# Refining a helical minibinder against a bacterial acetyltransferase

A phenylalanine in a surface loop marks the site on our target, a bacterial protein annotated as an acetyltransferase. We follow a 90-residue minibinder through a series of substitutions, comparing each candidate with the best design so far. Every structure and binding outcome here comes from prediction, and nothing has been measured.

Target sequence: MKIHHIAIWTFQLEEMKEFYTRYFNGSSNEKYINPKKGFESYFLHFDEGTDLELMSRTDIQNTPIEENRLGLTHFAFAFDSQEAVLRQTERLRTAGYTIAGEPRTSGDGYFESVVLDPDGNRIECVFRA

Starting binder: QSESERESRQALEQVEKALRQAQANLGNPRLVRLYLAQAAFIAEHELRAQGLLEAEQRVRQAYEQIKSASSREEAAEIIRQALEVIEEQQ

Folding the sequences together gives this model.
């Protein structure tokens, strides 16, 4: 059994789609719109593994993302090498994204950095040999 | 009065609330963008549907303008101008 997809509520649909497609090689479907519900979504496919669904609706609560909030804290993209993590981190920094964690080896043996997406979600770039 | 007028009033109130949340968070550019994005999304789906096209356009423009705002003062003015248009509709 595999996780098929993870979904994110966002009001920045286009910015979020661009972030994951441009910097994490996601492929987007055409935007789904349900005008009756005030709902829009994109489904993003990646080369392997879990897909990402981005959703907006007029009635969602816009609660600021805080680091120690109960619930989902982050998700991660796997890279093929430490050099790939370093290059990705600098690419995102140069593009103006927040690097919330500089590349380092974690206590559990992952070489990882943490970037914030346009909404402030924590995204790990990880490598483990 | 009519159901359409109630829907217009409710949509304008939702947009105004999001704009005021952006205004209340001028010290945090990410939050300002999130609340303006919310305002723009609601405007697209609710104000446009009610024929309030000029108000929808102004709110959408505020969200686009905020992405390149270089100061808190510029952000505050962008939000204030959007609020004026929303308040004029009420």

That phenylalanine is the target's F11, and the binder's second helix lies across it with A37, Q38 and F41. One end of the helix meets the target's N62, P64 and D119, and the other reaches its E40 and T58. From the third helix, the binder's Y63 and K67 engage the target's E15. All substitutions below are in the binder's second helix.

## L34F

L34 rests against the target's Q12 and D119, and its backbone hydrogen-bonds to N62. With phenylalanine here, the candidate is predicted to bind worse. The ring lies along the target's N62, T63 and P64, giving up all the old contacts. That appears to be a poor exchange, and we keep the starting design.

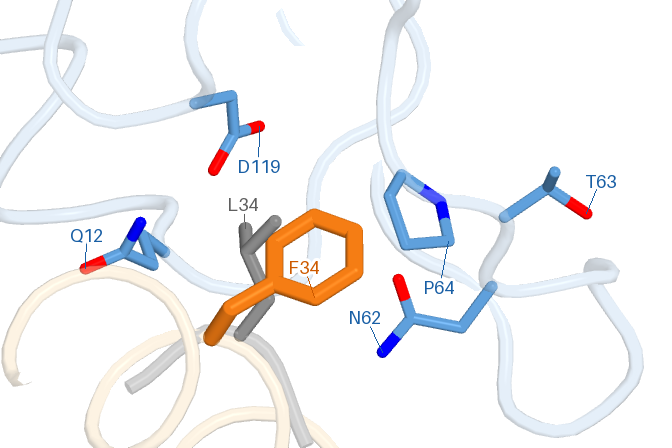
L34F near the target's Q12, N62, P64 and D119, with the old side chain gray, the new one orange and target residues blue. Throughout, dashed lines are the polar contacts of just the one model drawn; the text counts only contacts that most of the models share.

## L34R/H45Y

Arginine now replaces L34, while tyrosine replaces H45, which touches the target's G38, E40 and T58 and hydrogen-bonds to E40. Predicted affinity is higher.

R34 preserves the backbone bond to the target's N62 and the contact with D119, adding hydrogen bonds to N62 and the T63 backbone. Y45 still bonds to E40 and reaches the target's P35. A long hydrogen-bond donor plausibly suits the polar loop, and a larger ring can cover the proline, but we cannot divide the credit. Both substitutions carry forward.

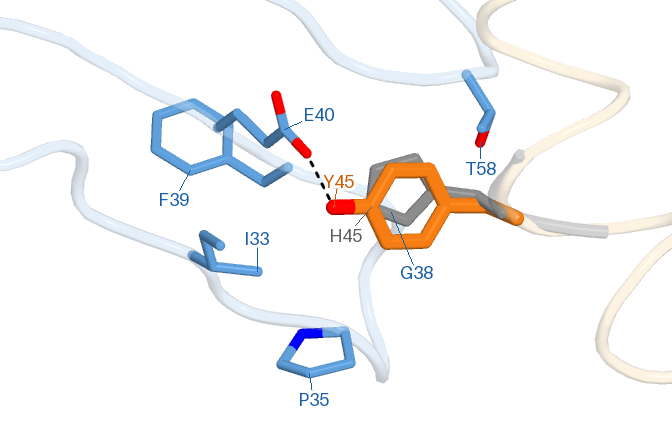
H45Y beside the target's P35, G38, E40 and T58.

## R34Y/E44S

R34 bonds to the target's N62 and T63, while the binder's E44 sits near the like charge of the target's E40. Changing them to tyrosine and serine lowers predicted affinity.

Y34 makes hydrogen bonds to the same two residues, but its backbone bond disappears, as does one from the binder's Y35 to the N62 backbone. S44 has no lasting contact. Since serine should relieve repulsion, the ring at 34 is the likelier problem.

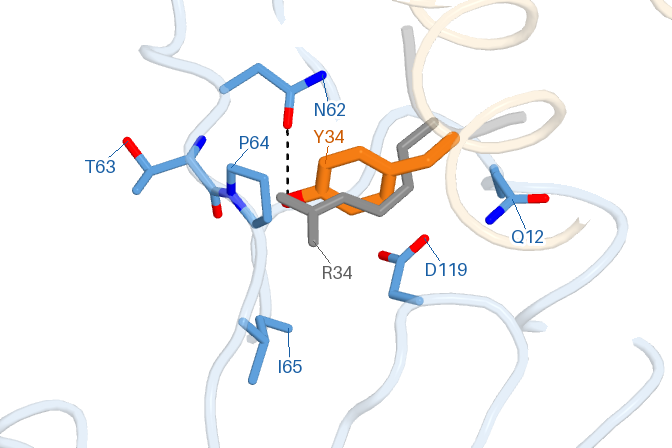
R34Y near the target's N62, T63, P64 and D119.

## A37D/E46H

A37 nestles against the target's F11 and Q12, whereas E46 only grazes T58. This candidate is predicted to bind far worse, and no reliable bound arrangement emerges. Aspartate probably crowds the alanine's space and puts a charge against an aromatic ring, although histidine may contribute too.

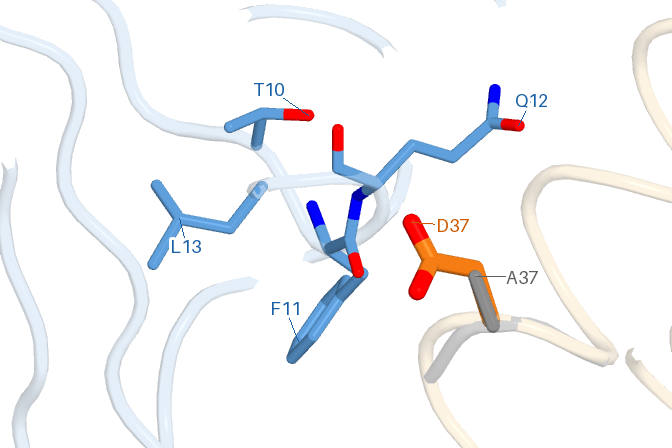
A37D, overlaid on the earlier design's pose, beside the target's F11 and Q12.

## A37E/I42L

Glutamate takes the place of A37 beside the target's F11 and Q12, and leucine replaces I42, which in the starting design touches T58. Predicted affinity falls sharply, and the binder cannot be placed with confidence. Isoleucine to leucine is a mild change, so suspicion again falls on the acid at 37.

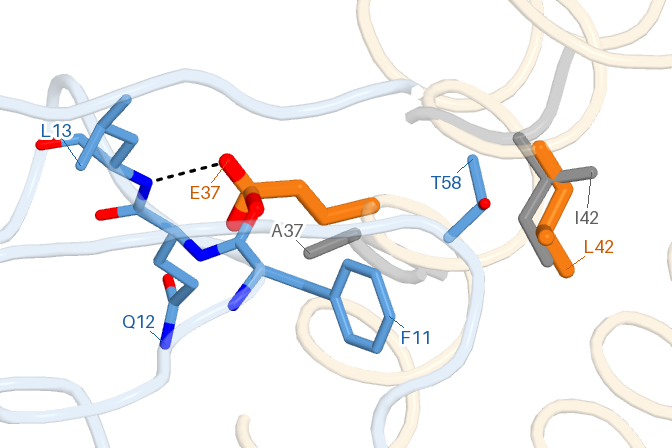
A37E/I42L with the target's F11, Q12 and T58.

## L31A

The binder's L31 leans on the target's P64. Trimming it to alanine leaves predicted affinity about the same. That contact goes, along with R34's bond to the T63 backbone, suggesting that neither is essential. With no gain, L31 stays.

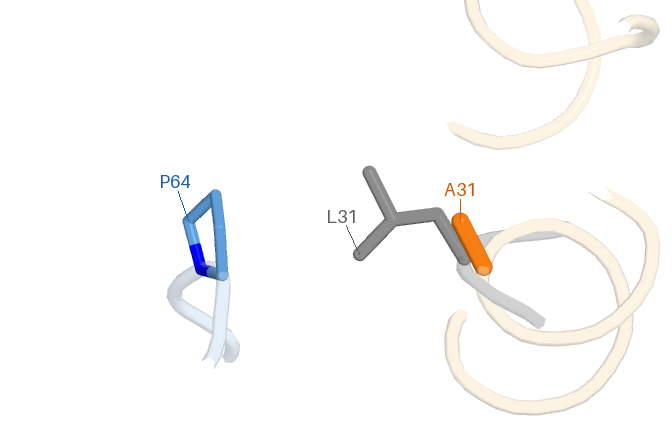
L31A opposite the target's P64.

## R30I/R34Q

R30 hydrogen-bonds to the target's T98 and touches D119, while R34 bonds to N62 and T63. The candidate is predicted to bind about as well as the best design so far.

I30 settles against the target's D119 and G120, and Q34 turns toward D119, bonding to its backbone. The bonds from positions 34 and 35 to N62 are lost. The new contacts may compensate, or one substitution may help while the other hurts. Neither is adopted here.

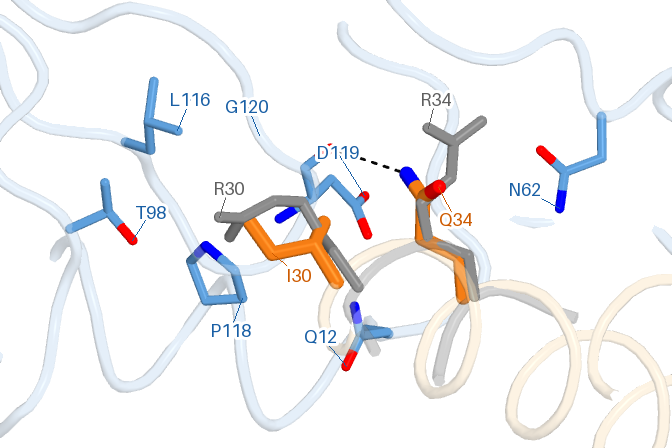
R30I/R34Q among the target's N62, T98, D119 and G120.

## Q38Y/E44Y

The binder's Q38 touches the target's F11 and hydrogen-bonds to N62, and E44 lies near E40. With tyrosine at both positions, the candidate is predicted to bind worse. Y38 still touches F11 and N62, but the bonds from both 38 and 35 to N62 vanish, and Y44 finds no stable partner. Losing those polar links may outweigh any relief from removing the acid.

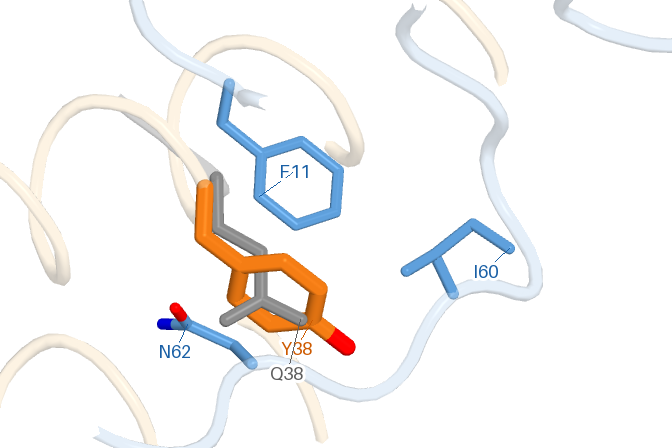
Q38Y near the target's F11, I60 and N62.

## Y45E

Y45 covers the target's P35 and G38 and hydrogen-bonds to E40. Glutamate makes predicted affinity much lower, with no dependable model of the complex. This single substitution removes a ring and a hydrogen-bond donor, and probably sets one negative charge against another at E40.

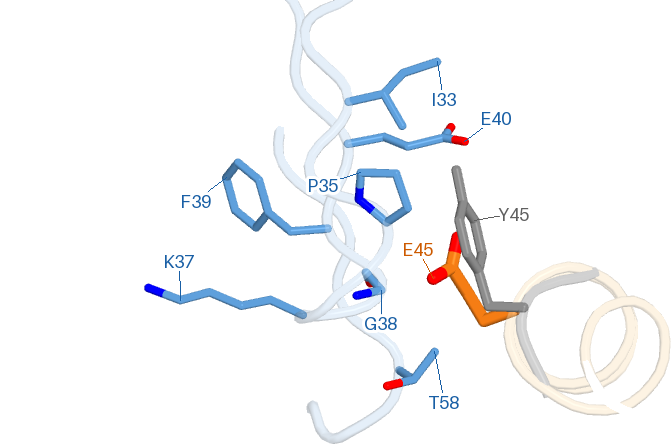
Y45E, overlaid on the earlier design's pose, with the target's P35, G38 and E40.

## R34H

Histidine replaces the arginine that spans the target's N62, T63 and D119. The candidate is predicted to bind far worse.

H34 retains contact only with N62. The binder's R30 shifts from T98 toward D119 and G120, L31 leaves P64, and Y35 loses its bond to N62. Histidine is the third ring at 34 to accompany a drop, suggesting that this spot prefers a flexible chain.

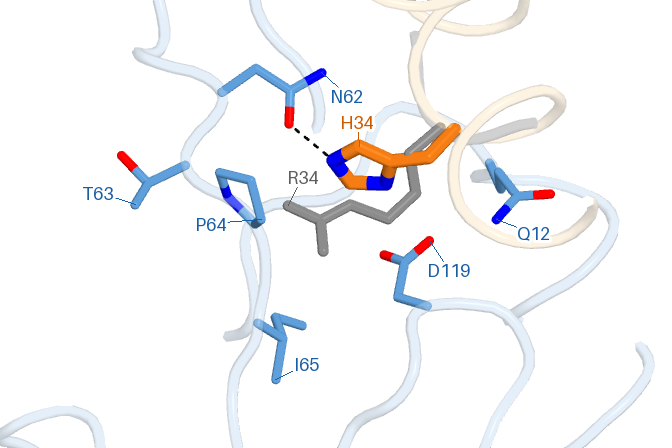
R34H beside the target's N62, T63 and D119.

## Q38I/F41H

The binder's Q38 bonds to the target's N62, while F41 has the broadest footprint of any binder residue, touching F11, G38, E40, S56, R57 and T58. Predicted affinity is far lower for this pair, and the binder's position becomes uncertain. Isoleucine's side chain cannot hydrogen-bond, and histidine is smaller and more polar than phenylalanine. Either could undermine the center of the interface.

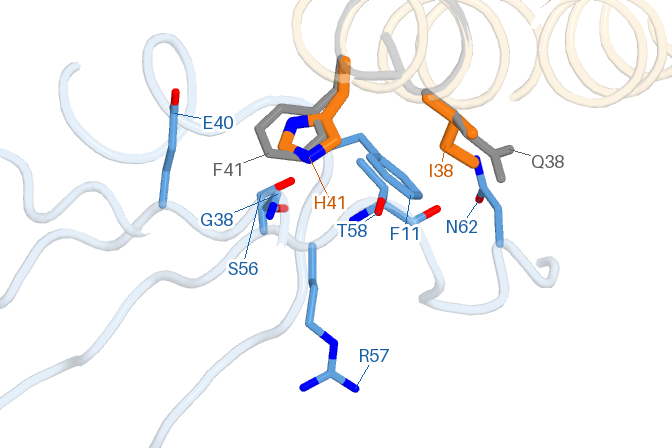
Q38I/F41H, overlaid on the earlier design's pose, with the target's F11, E40, S56, T58 and N62.

## A37K/Q38E

Both old residues touch the target's F11, with A37 also meeting Q12 and Q38 bonding to N62. Lysine and glutamate give a candidate predicted to bind much worse.

E38 preserves glutamine's contacts, but the binder's K37 and Y63 both lose their links to the target's Q12. Positive charge at 37 has now fared poorly too, so size or charge of either sign may be the trouble. Placing an acid beside F11 at 38 could add to the cost.

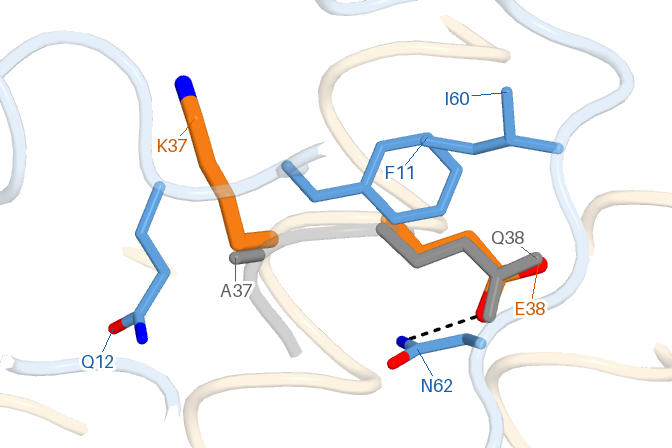
A37K/Q38E near the target's F11, Q12 and N62.

## R34M/A37D

Methionine replaces R34, with its bonds to the target's N62 and T63, and aspartate replaces A37 beside F11 and Q12. Predicted affinity drops steeply, and no trustworthy pose is found. Methionine lacks arginine's donors, but A37D has already appeared in a similar collapse, so we learn little about methionine itself.

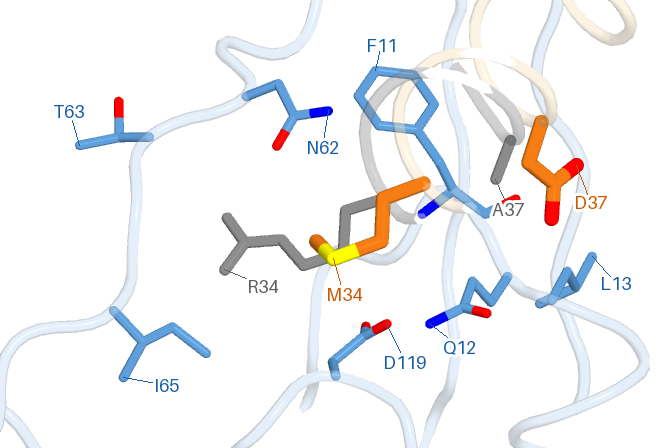
R34M/A37D with the target's F11, Q12, N62, T63 and D119.

## E44K

Lysine reverses the charge of E44, which faces the target's E40. The candidate is predicted to bind better. K44 forms a salt bridge with E40, and turning repulsion into attraction seems to outweigh the nearby positive charge of the target's K31. This single substitution joins the best design so far.

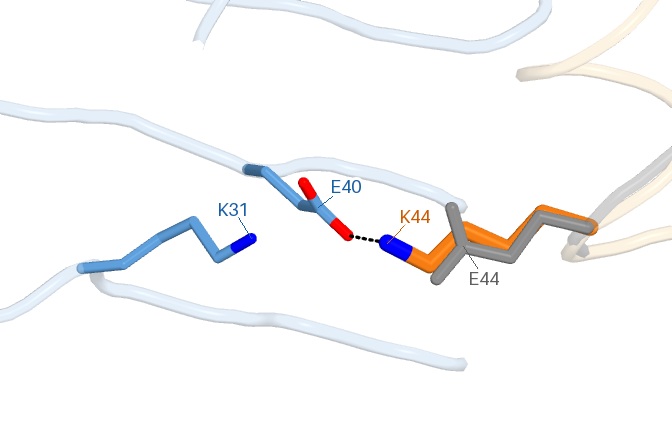
E44K near the target's K31 and E40.

## R30I/E46L

R30 bonds to the target's T98 and touches D119, while E46 merely brushes T58. With isoleucine and leucine, and R34 still in place, predicted affinity is higher.

I30 fits against the target's L116, D119 and G120, and the binder's Y63 gains packing against Q12. L46 makes no persistent contact. Nonpolar packing at L116 is an appealing explanation, but removing the acid at 46 could also help. We keep both substitutions.

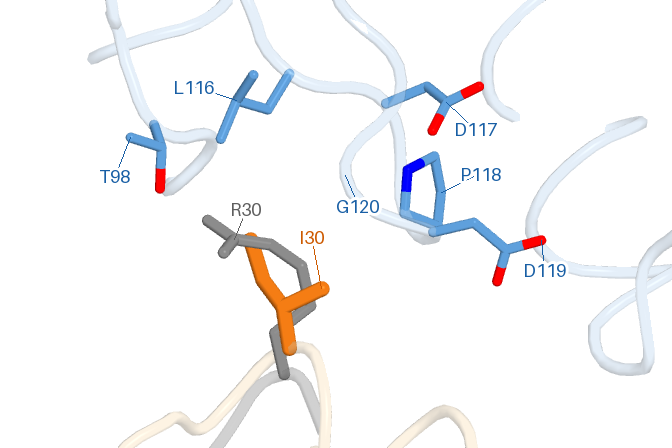
R30I among the target's T98, L116, D119 and G120.

## L31A/F41Y

The binder's L31 touches the target's P64, and F41 fills the patch between F11, E40 and T58. Predicted affinity is essentially unchanged with alanine and tyrosine.

A31 again loses P64. Y41 keeps all of phenylalanine's contacts and adds hydrogen bonds to the backbones of the target's G38, E40 and S56. These may only repay the cost of stripping water from the polar groups. Neither substitution is retained.

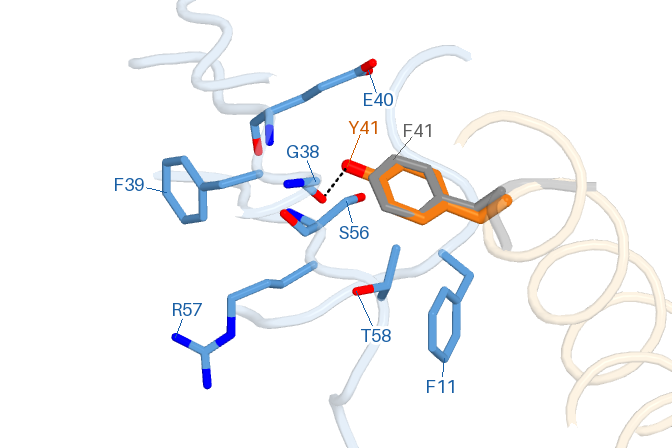
F41Y with the target's F11, G38, E40, S56 and T58.

## The resulting design

The best design overall carries R30I/L34R/E44K/H45Y/E46L. It is predicted to bind far better than the starting binder, with a confidently modelled interface.

Final sequence: QSESERESRQALEQVEKALRQAQANLGNPILVRRYLAQAAFIAKYLLRAQGLLEAEQRVRQAYEQIKSASSREEAAEIIRQALEVIEEQQ

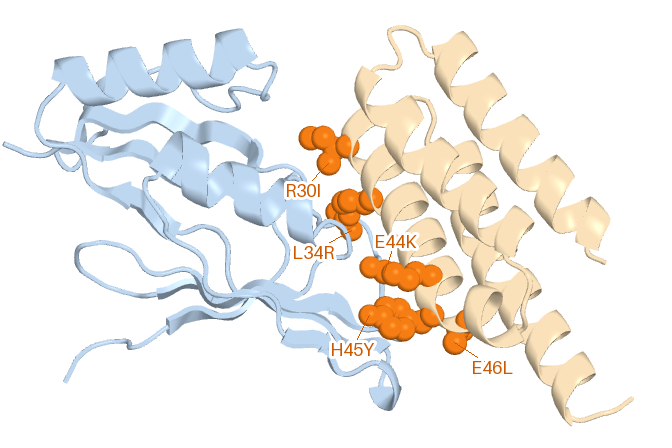
The final complex, with the target pale blue, the binder pale orange and side chains that differ from the start as orange spheres.

## What this target wants

At the center, the predictions favor a small alanine at binder position 37, glutamine at 38 to bond with the target's N62, and a large aromatic ring at 41, either phenylalanine or tyrosine. Every candidate with a larger, charged residue at 37 is predicted to bind far worse, though each carries a second substitution.

Around the target's E40, they favor lysine at binder position 44 and tyrosine at 45, with acids best avoided at both. Toward the target's N62 and D119, they favor a flexible hydrogen-bond donor such as arginine at 34 and disfavor rings. Isoleucine at 30, reaching the target's L116, is favored together with leucine at 46, while 31 tolerates trimming. The binder's Y35 contacts the target's N62, and its Y63 and K67 hold E15, but their importance remains untested.